The target is a PilZ domain-containing protein from Pseudomonadota.

Target sequence: MKDTHRIEPREQVTLSLQLIGGGSGVIRDISASGLYFETDSEQQVGSLIDFEIELDTPGGPMKFKAQGQIVRIEPQGGRAGVGVKLLASRLVPVE

Starting nanobody sequence: EVQLQASGGGFVQPGGSLRLSCAASGYTLSDIPVGWFRQAPGKEREFVSAINPASVDGTYYADSVKGRFTISRDNSKNTVYLQMNSLRAEDTATYYCAPIDLDFLYRLRQGLDYWGQGTQVTVSS

Predicted starting complex, target first:
Amino acid sequence: MKDTHRIEPREQVTLSLQLIGGGSGVIRDISASGLYFETDSEQQVGSLIDFEIELDTPGGPMKFKAQGQIVRIEPQGGRAGVGVKLLASRLVPVE
Amino acid sequence: EVQLQASGGGFVQPGGSLRLSCAASGYTLSDIPVGWFRQAPGKEREFVSAINPASVDGTYYADSVKGRFTISRDNSKNTVYLQMNSLRAEDTATYYCAPIDLDFLYRLRQGLDYWGQGTQVTVSS
């Protein structure tokens, strides 16, 4: 079966993520089981990452805390485009 | 895609209690965070409470409901509950529950009014 790569301009989603341990990224693509983001941090395929996504809801801010596994890395002009499969998550209020 | 069903709403006098239920079929609620949200007419939807997956402890409450509402989980019934005590008129709203997964995040950021059917809670004397 042929592999497909993510080539979708989903910049209408205004989500940023914060890497646990430092650094940030801009989410370019999101699906039920994963996401693709750009970051200035060095990453390795197969590694686990922990990250947070802040949700600005009309009733108050919230954080989505998650762990994913890196399944794809693409060079993006000195930055990395990183494909992630979601493994675990939880929701917490922002203090 | 799995939909959660909120139920248990009704009419209640100030100071009364209600217990809401959030149930799913074909989806294991104990593996994901589950949140309760509410929306009153003419107001924006707001966070009420959340419970983490069974493997990770944690419950969270909006300041407006702390000490009055309790979220809990019954994994044998694949159900999350919101016990609402000492109800006040300002608790009147449609209450929604949702699994907090990436699909939820995407829909939330798109501004979609997509929460499924909620359950109405009306607090009035």

The structures and binding effects here are all model predictions, so experiments might show something different.

## Step 1: D103L, L108K, R109A

All three mutations fall in the binder's CDR3, where D103 rests on target A32, L108 on target T57 and R109 on target L15. Computationally, the variant binds better than the starting design and becomes the running best.

L103 only grazes target I30, S31 and A32, K108 hydrogen-bonds to the backbone of target D56, and A109 stays on target L15. Binder L105 also picks up target I53. Removing charges beside nonpolar surface may help, but the mutations' effects cannot be separated.

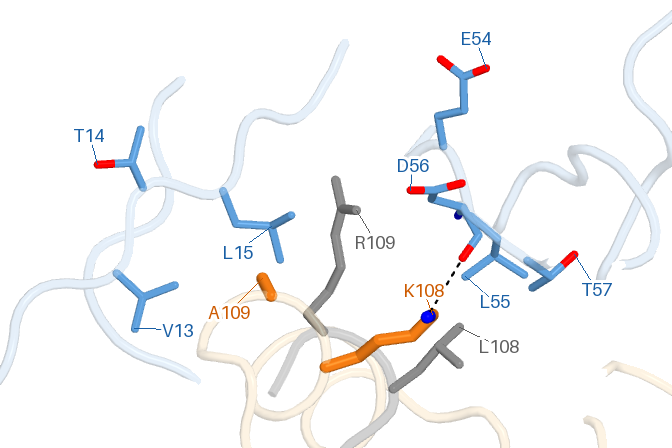
Binder R109A and L108K, with old side chains in gray, new ones in orange, and target residues including L15, D56 and T57 in blue. Throughout, dashed lines are the polar contacts of just the one model drawn; the text follows the consensus of the predictions, so the two can differ.

## Step 2: Y106R

Y106, in CDR3, lies against target I30. With arginine there, the binder is predicted to associate far more readily, and the mutation is carried forward.

R106 still packs against target I30 and adds a hydrogen bond to its backbone. Arginine probably fits because its aliphatic stem supplies the packing while its tip reaches a backbone carbonyl.

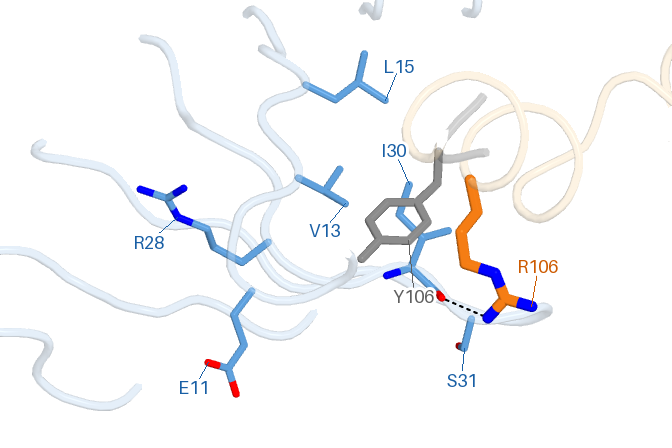
Binder Y106R beside target E11, V13, I30 and S31.

## Step 3: D101G, L102I, L105E

In CDR3, D101 brushes target F64, L102 sits among target I30, S33, G34, F64 and L86, and L105 covers target L55 and F64. Predicted affinity drops sharply with these mutations, so the running best stands.

The pose shifts, I102 loses target S33 and G34, and binder F47 loses its backbone hydrogen bond to target P58. E105 lands against target L15 and L55. A carboxylate among leucines is a likely cost, though glycine may also loosen the loop.

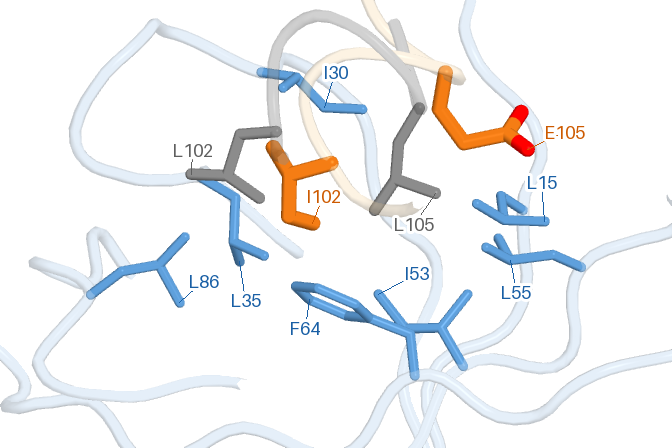
Binder L102I and L105E among target L15, I30, L55, F64 and L86.

## Step 4: S30G, L103D

Binder S30, in CDR1, has no stable contact, while L103 in CDR3 now lies on target S31 and A32. In the modelled complex, the variant binds less favorably than the running best and is dropped.

Neither new residue holds a contact. Binder R106 loses its hydrogen bond and L102 loses target F64, suggesting that L103 helps seat its neighbors, although the glycine could contribute too.

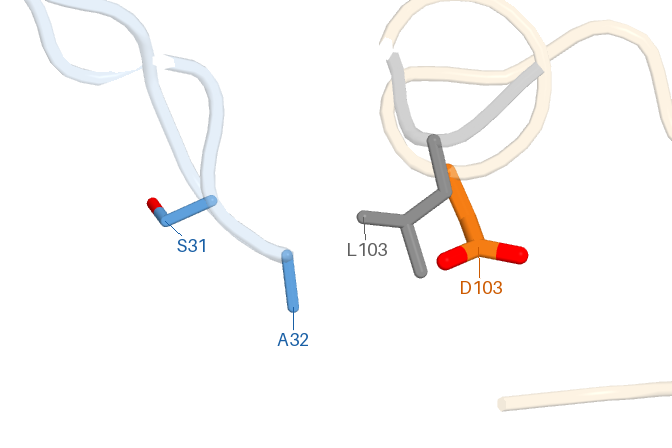
Binder L103D next to target S31 and A32.

## Step 5: P53L, Q110L

Binder P53, in CDR2, touches target R90, and Q110, in CDR3, touches target V13. The pair of mutations is predicted to be affinity-enhancing, and both join the running best.

L53 keeps target R90, and L110 spans target E11 and V13. Binder framework residues F47 and Y60 gain target P61, while a few other contacts lapse. Leucine plausibly suits the valine and the aliphatic stems of the charged residues, but either mutation could be responsible.

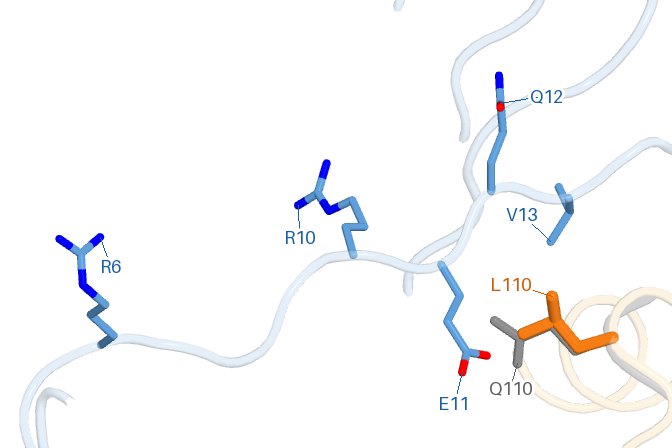
Binder Q110L near target E11, Q12 and V13.

## Step 6: L105E, L110N

These CDR3 leucines contact the target at I53 and F64 (L105) and at E11 and V13 (L110). Computed binding compares very unfavorably with the running best, and neither mutation is kept.

E105 hydrogen-bonds to the backbone of target D56 but sits near that residue's negative charge, and N110 has no lasting contact. Repulsion and lost nonpolar packing probably outweigh the new bond.

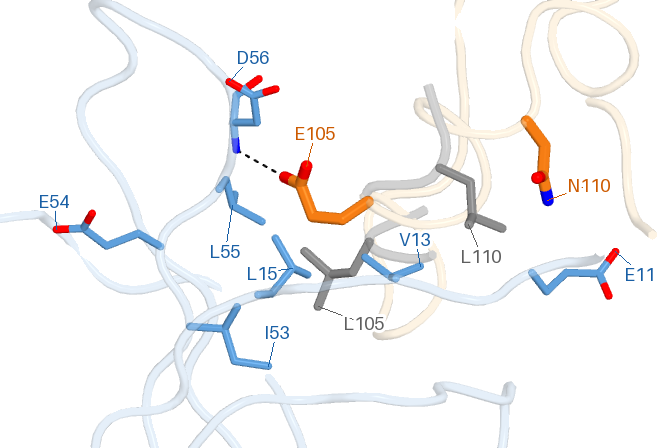
Binder L105E and L110N with target E11, V13, I53, L55 and D56.

## Step 7: A50V, N52S, L102I

In CDR2, A50 skims target M62 and L91, and N52 both packs against target L91 and hydrogen-bonds to its backbone. In CDR3, L102 contacts target I30, G34, F64 and L86. The variant is expected to associate much less readily and is set aside.

V50 meets target L91, S52 keeps only the hydrogen bond, and I102 trades target G34 for A32. Binder F47 slips off target G60, P61 and M62. The β-branched replacements may disturb the fit, though no single culprit emerges.

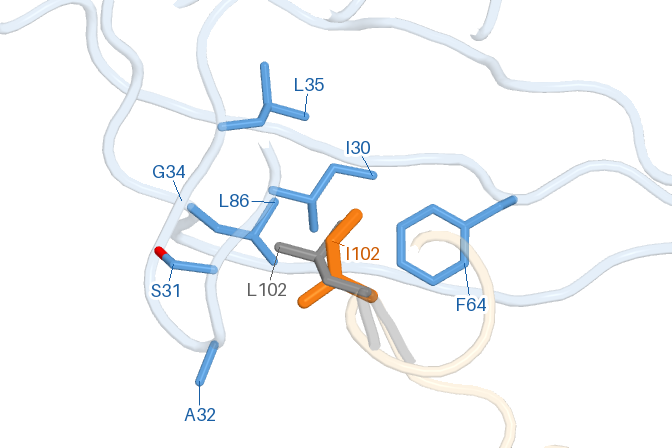
Binder L102I amid target I30, A32, G34, F64 and L86.

## Step 8: L103E, R106L, L110G

Along CDR3, L103 covers target S31 and A32, R106 bonds to the backbone of target I30, and L110 covers target E11 and V13. Modelled affinity is greatly lowered, leaving the running best unchanged.

E103 just grazes target I30, L106 meets target E8 and I30 without the hydrogen bond, and G110 holds nothing. Weakening several neighboring anchors together probably explains the loss.

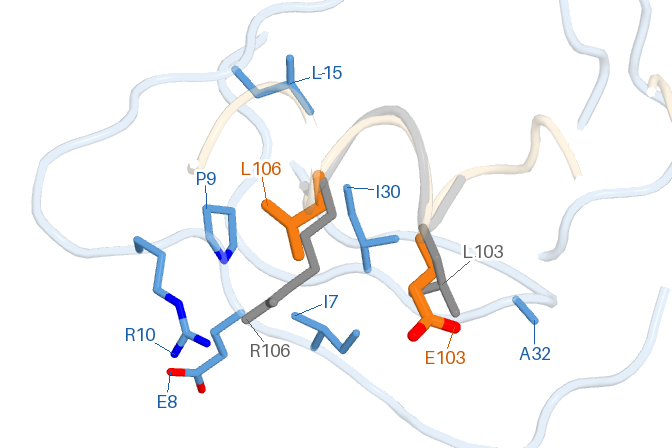
Binder R106L and L103E near target E8, I30 and A32.

## Step 9: N52I, L53M, K108D

In CDR2, N52 bonds to the backbone of target L91 and L53 leans on target R90. K108, in CDR3, now only brushes target L55, D56 and T57. In the predicted complex, the variant binds far less favorably and is discarded.

I52 still touches target L91, but its side chain cannot hydrogen-bond. M53 leaves target R90 and scarcely reaches S89, while D108 lies lightly against target D56 and T57. The missing bond and the neighboring acids are both plausible costs.

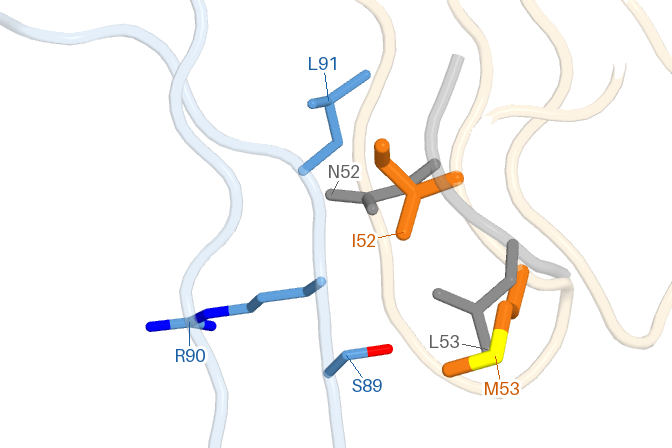
Binder N52I and L53M along target S89, R90 and L91.

## Step 10: R106F

Phenylalanine replaces the CDR3 arginine that packs against and bonds to target I30. The mutation is computed to be strongly affinity-reducing, so arginine stays.

F106 contacts target L15 and I30 but makes no hydrogen bond. As with the original tyrosine, aromatic packing seems a poor substitute for arginine's polar tip.

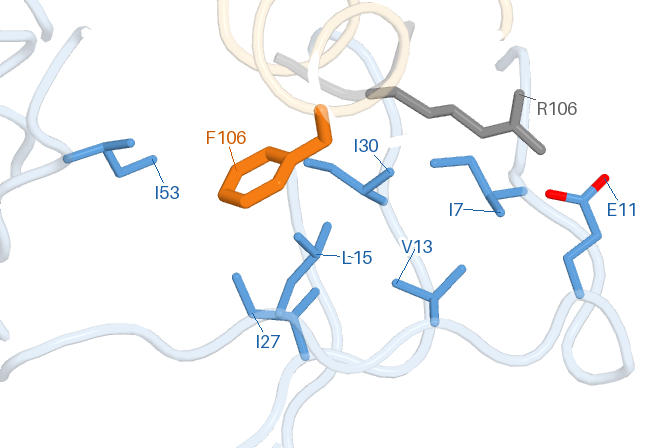
Binder R106F beside target V13, L15 and I30.

## Step 11: L105Y, R106L, L110Q

In the running best's CDR3, L105 rests on target I53 and F64, R106 holds target I30, and L110 meets target E11 and V13. Computationally, the variant binds far worse and is not retained.

It has no reliable predicted pose, so contacts cannot explain the result. Losing arginine's hydrogen bond would at least fit the earlier steps.

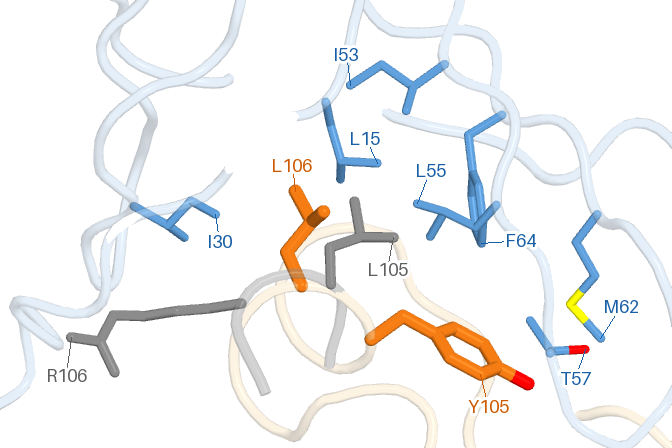
Binder L105Y and R106L with target I30, I53, L55 and F64.

## Step 12: L102F

L102, in CDR3, occupies the pocket formed by target I30, G34, F64 and L86. With phenylalanine, the binder is predicted to associate less readily, and leucine is kept.

The ring loses target G34 but reaches target A66 and S89, so the contacts alone do not explain the decline. The pocket may accommodate the extra bulk only with some strain.

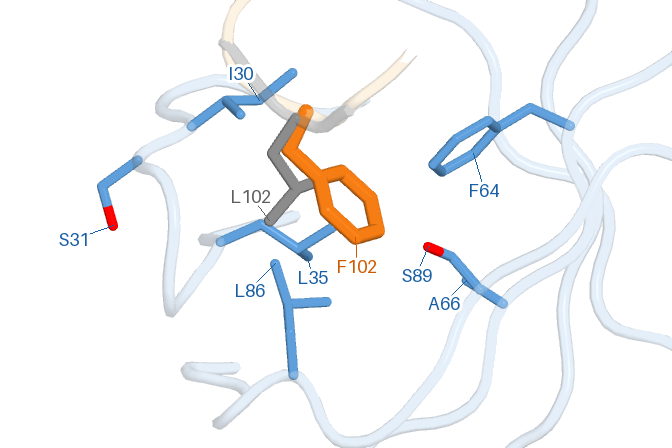
Binder L102F among target I30, F64, A66, L86 and S89.

## Step 13: L110Y

Consider tyrosine in place of CDR3 L110, which lies on target E11 and V13. Predicted affinity falls far below that of the running best, which stands.

Y110 leaves those partners and merely skims target P9, Q12, R28, D29 and I30. Farther off, binder L53 loses target R90. The ring is probably too large for leucine's seat.

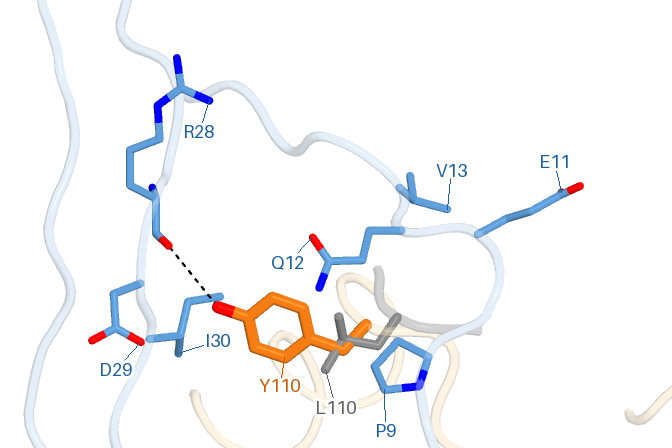
Binder L110Y near target P9, E11, V13, R28 and D29.

## Step 14: I100L, R106S

In CDR3, I100 bridges target L55 and L91, and R106 bonds to target I30. In the modelling, the variant binds much less favorably and is dropped.

The pose is too uncertain to read contacts from. Serine is probably too short to stand in for arginine, and the effect of I100L alone is unknown.

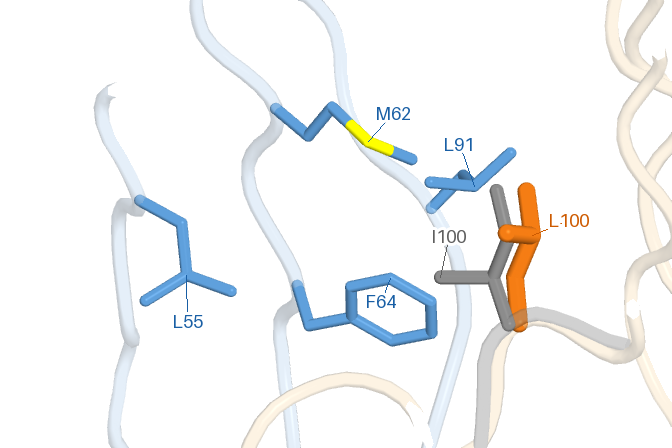
Binder I100L with target L55, M62, F64 and L91.

## Step 15: N52S, D101N, L102P

N52 in CDR2 bonds to target L91, while in CDR3 D101 brushes target F64 and L102 fills the adjoining pocket. The combination is predicted to be strongly affinity-reducing and is not carried forward.

No dependable pose emerges. Proline could distort CDR3 and underfill the pocket, but that inference rests on chemistry alone.

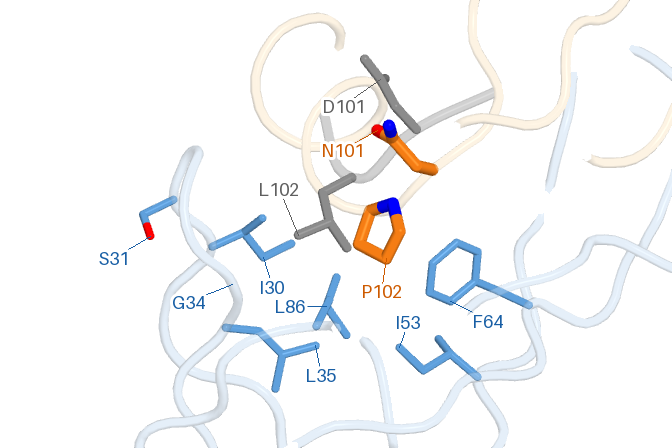
Binder L102P and D101N with target I30, G34, F64 and L86.

## Step 16: A109M

A109, in CDR3, now sits against target V13. Computationally, the methionine variant binds comparably to the running best, so alanine remains.

M109 forms a backbone-to-backbone hydrogen bond with target V13 and contacts target L15, D29 and I30. Binder L110 loses target V13, however, so the gains and the loss may cancel.

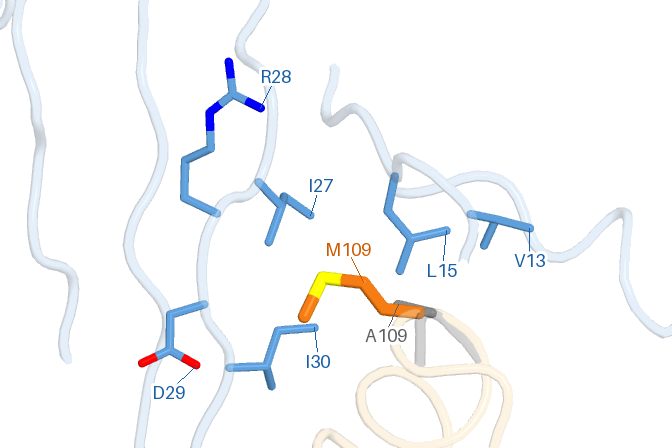
Binder A109M, with the old binder overlaid on the new pose, near target V13, L15, D29 and I30.

## The final design and what the target wants

The best design overall is the one from step 5, carrying P53L, D103L, Y106R, L108K, R109A and Q110L. It is predicted to bind far better than the start, with a confidently modelled interface.

Final sequence: EVQLQASGGGFVQPGGSLRLSCAASGYTLSDIPVGWFRQAPGKEREFVSAINLASVDGTYYADSVKGRFTISRDNSKNTVYLQMNSLRAEDTATYYCAPIDLLFLRRKALGLDYWGQGTQVTVSS

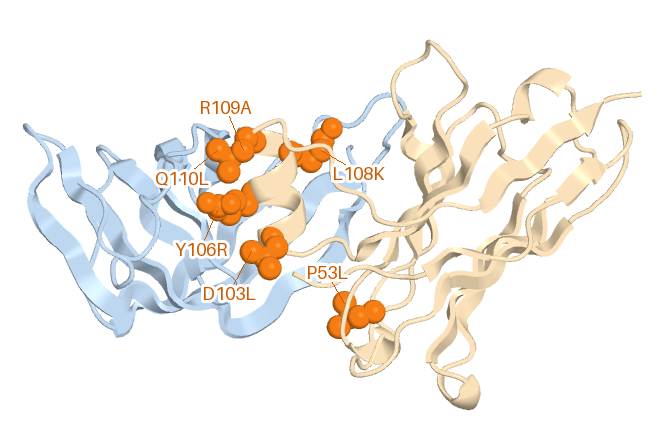
The whole final complex, with the target pale blue, the binder pale orange and the side chains that differ from the start as orange spheres.

The predictions favor a largely aliphatic CDR3 face with arginine at binder position 106, packing against target I30 and bonding to its backbone. Single mutations support that arginine over tyrosine or phenylalanine. They also support leucine over phenylalanine at 102, in the pocket of target I30, G34, F64 and L86, and leucine over tyrosine at 110, on target E11 and V13. Binder position 109 accepts alanine or methionine.

Less directly, combined mutations point to leucines at binder 103 (on target S31 and A32), 105 (on target I53 and F64) and 53 (on target R90), and to asparagine at 52 for the backbone of target L91. Binder I100 bridges target L55 and L91. Framework F47 and Y60, never mutated, grip the target's P58–M62 stretch and L91–P93 strand.

The predictions argue against acidic residues at binder 103 or near target L55 and D56, aromatic rings at binder 102, 106 and 110, and mutations that give up hydrogen bonds to the target's backbone at I30 or L91.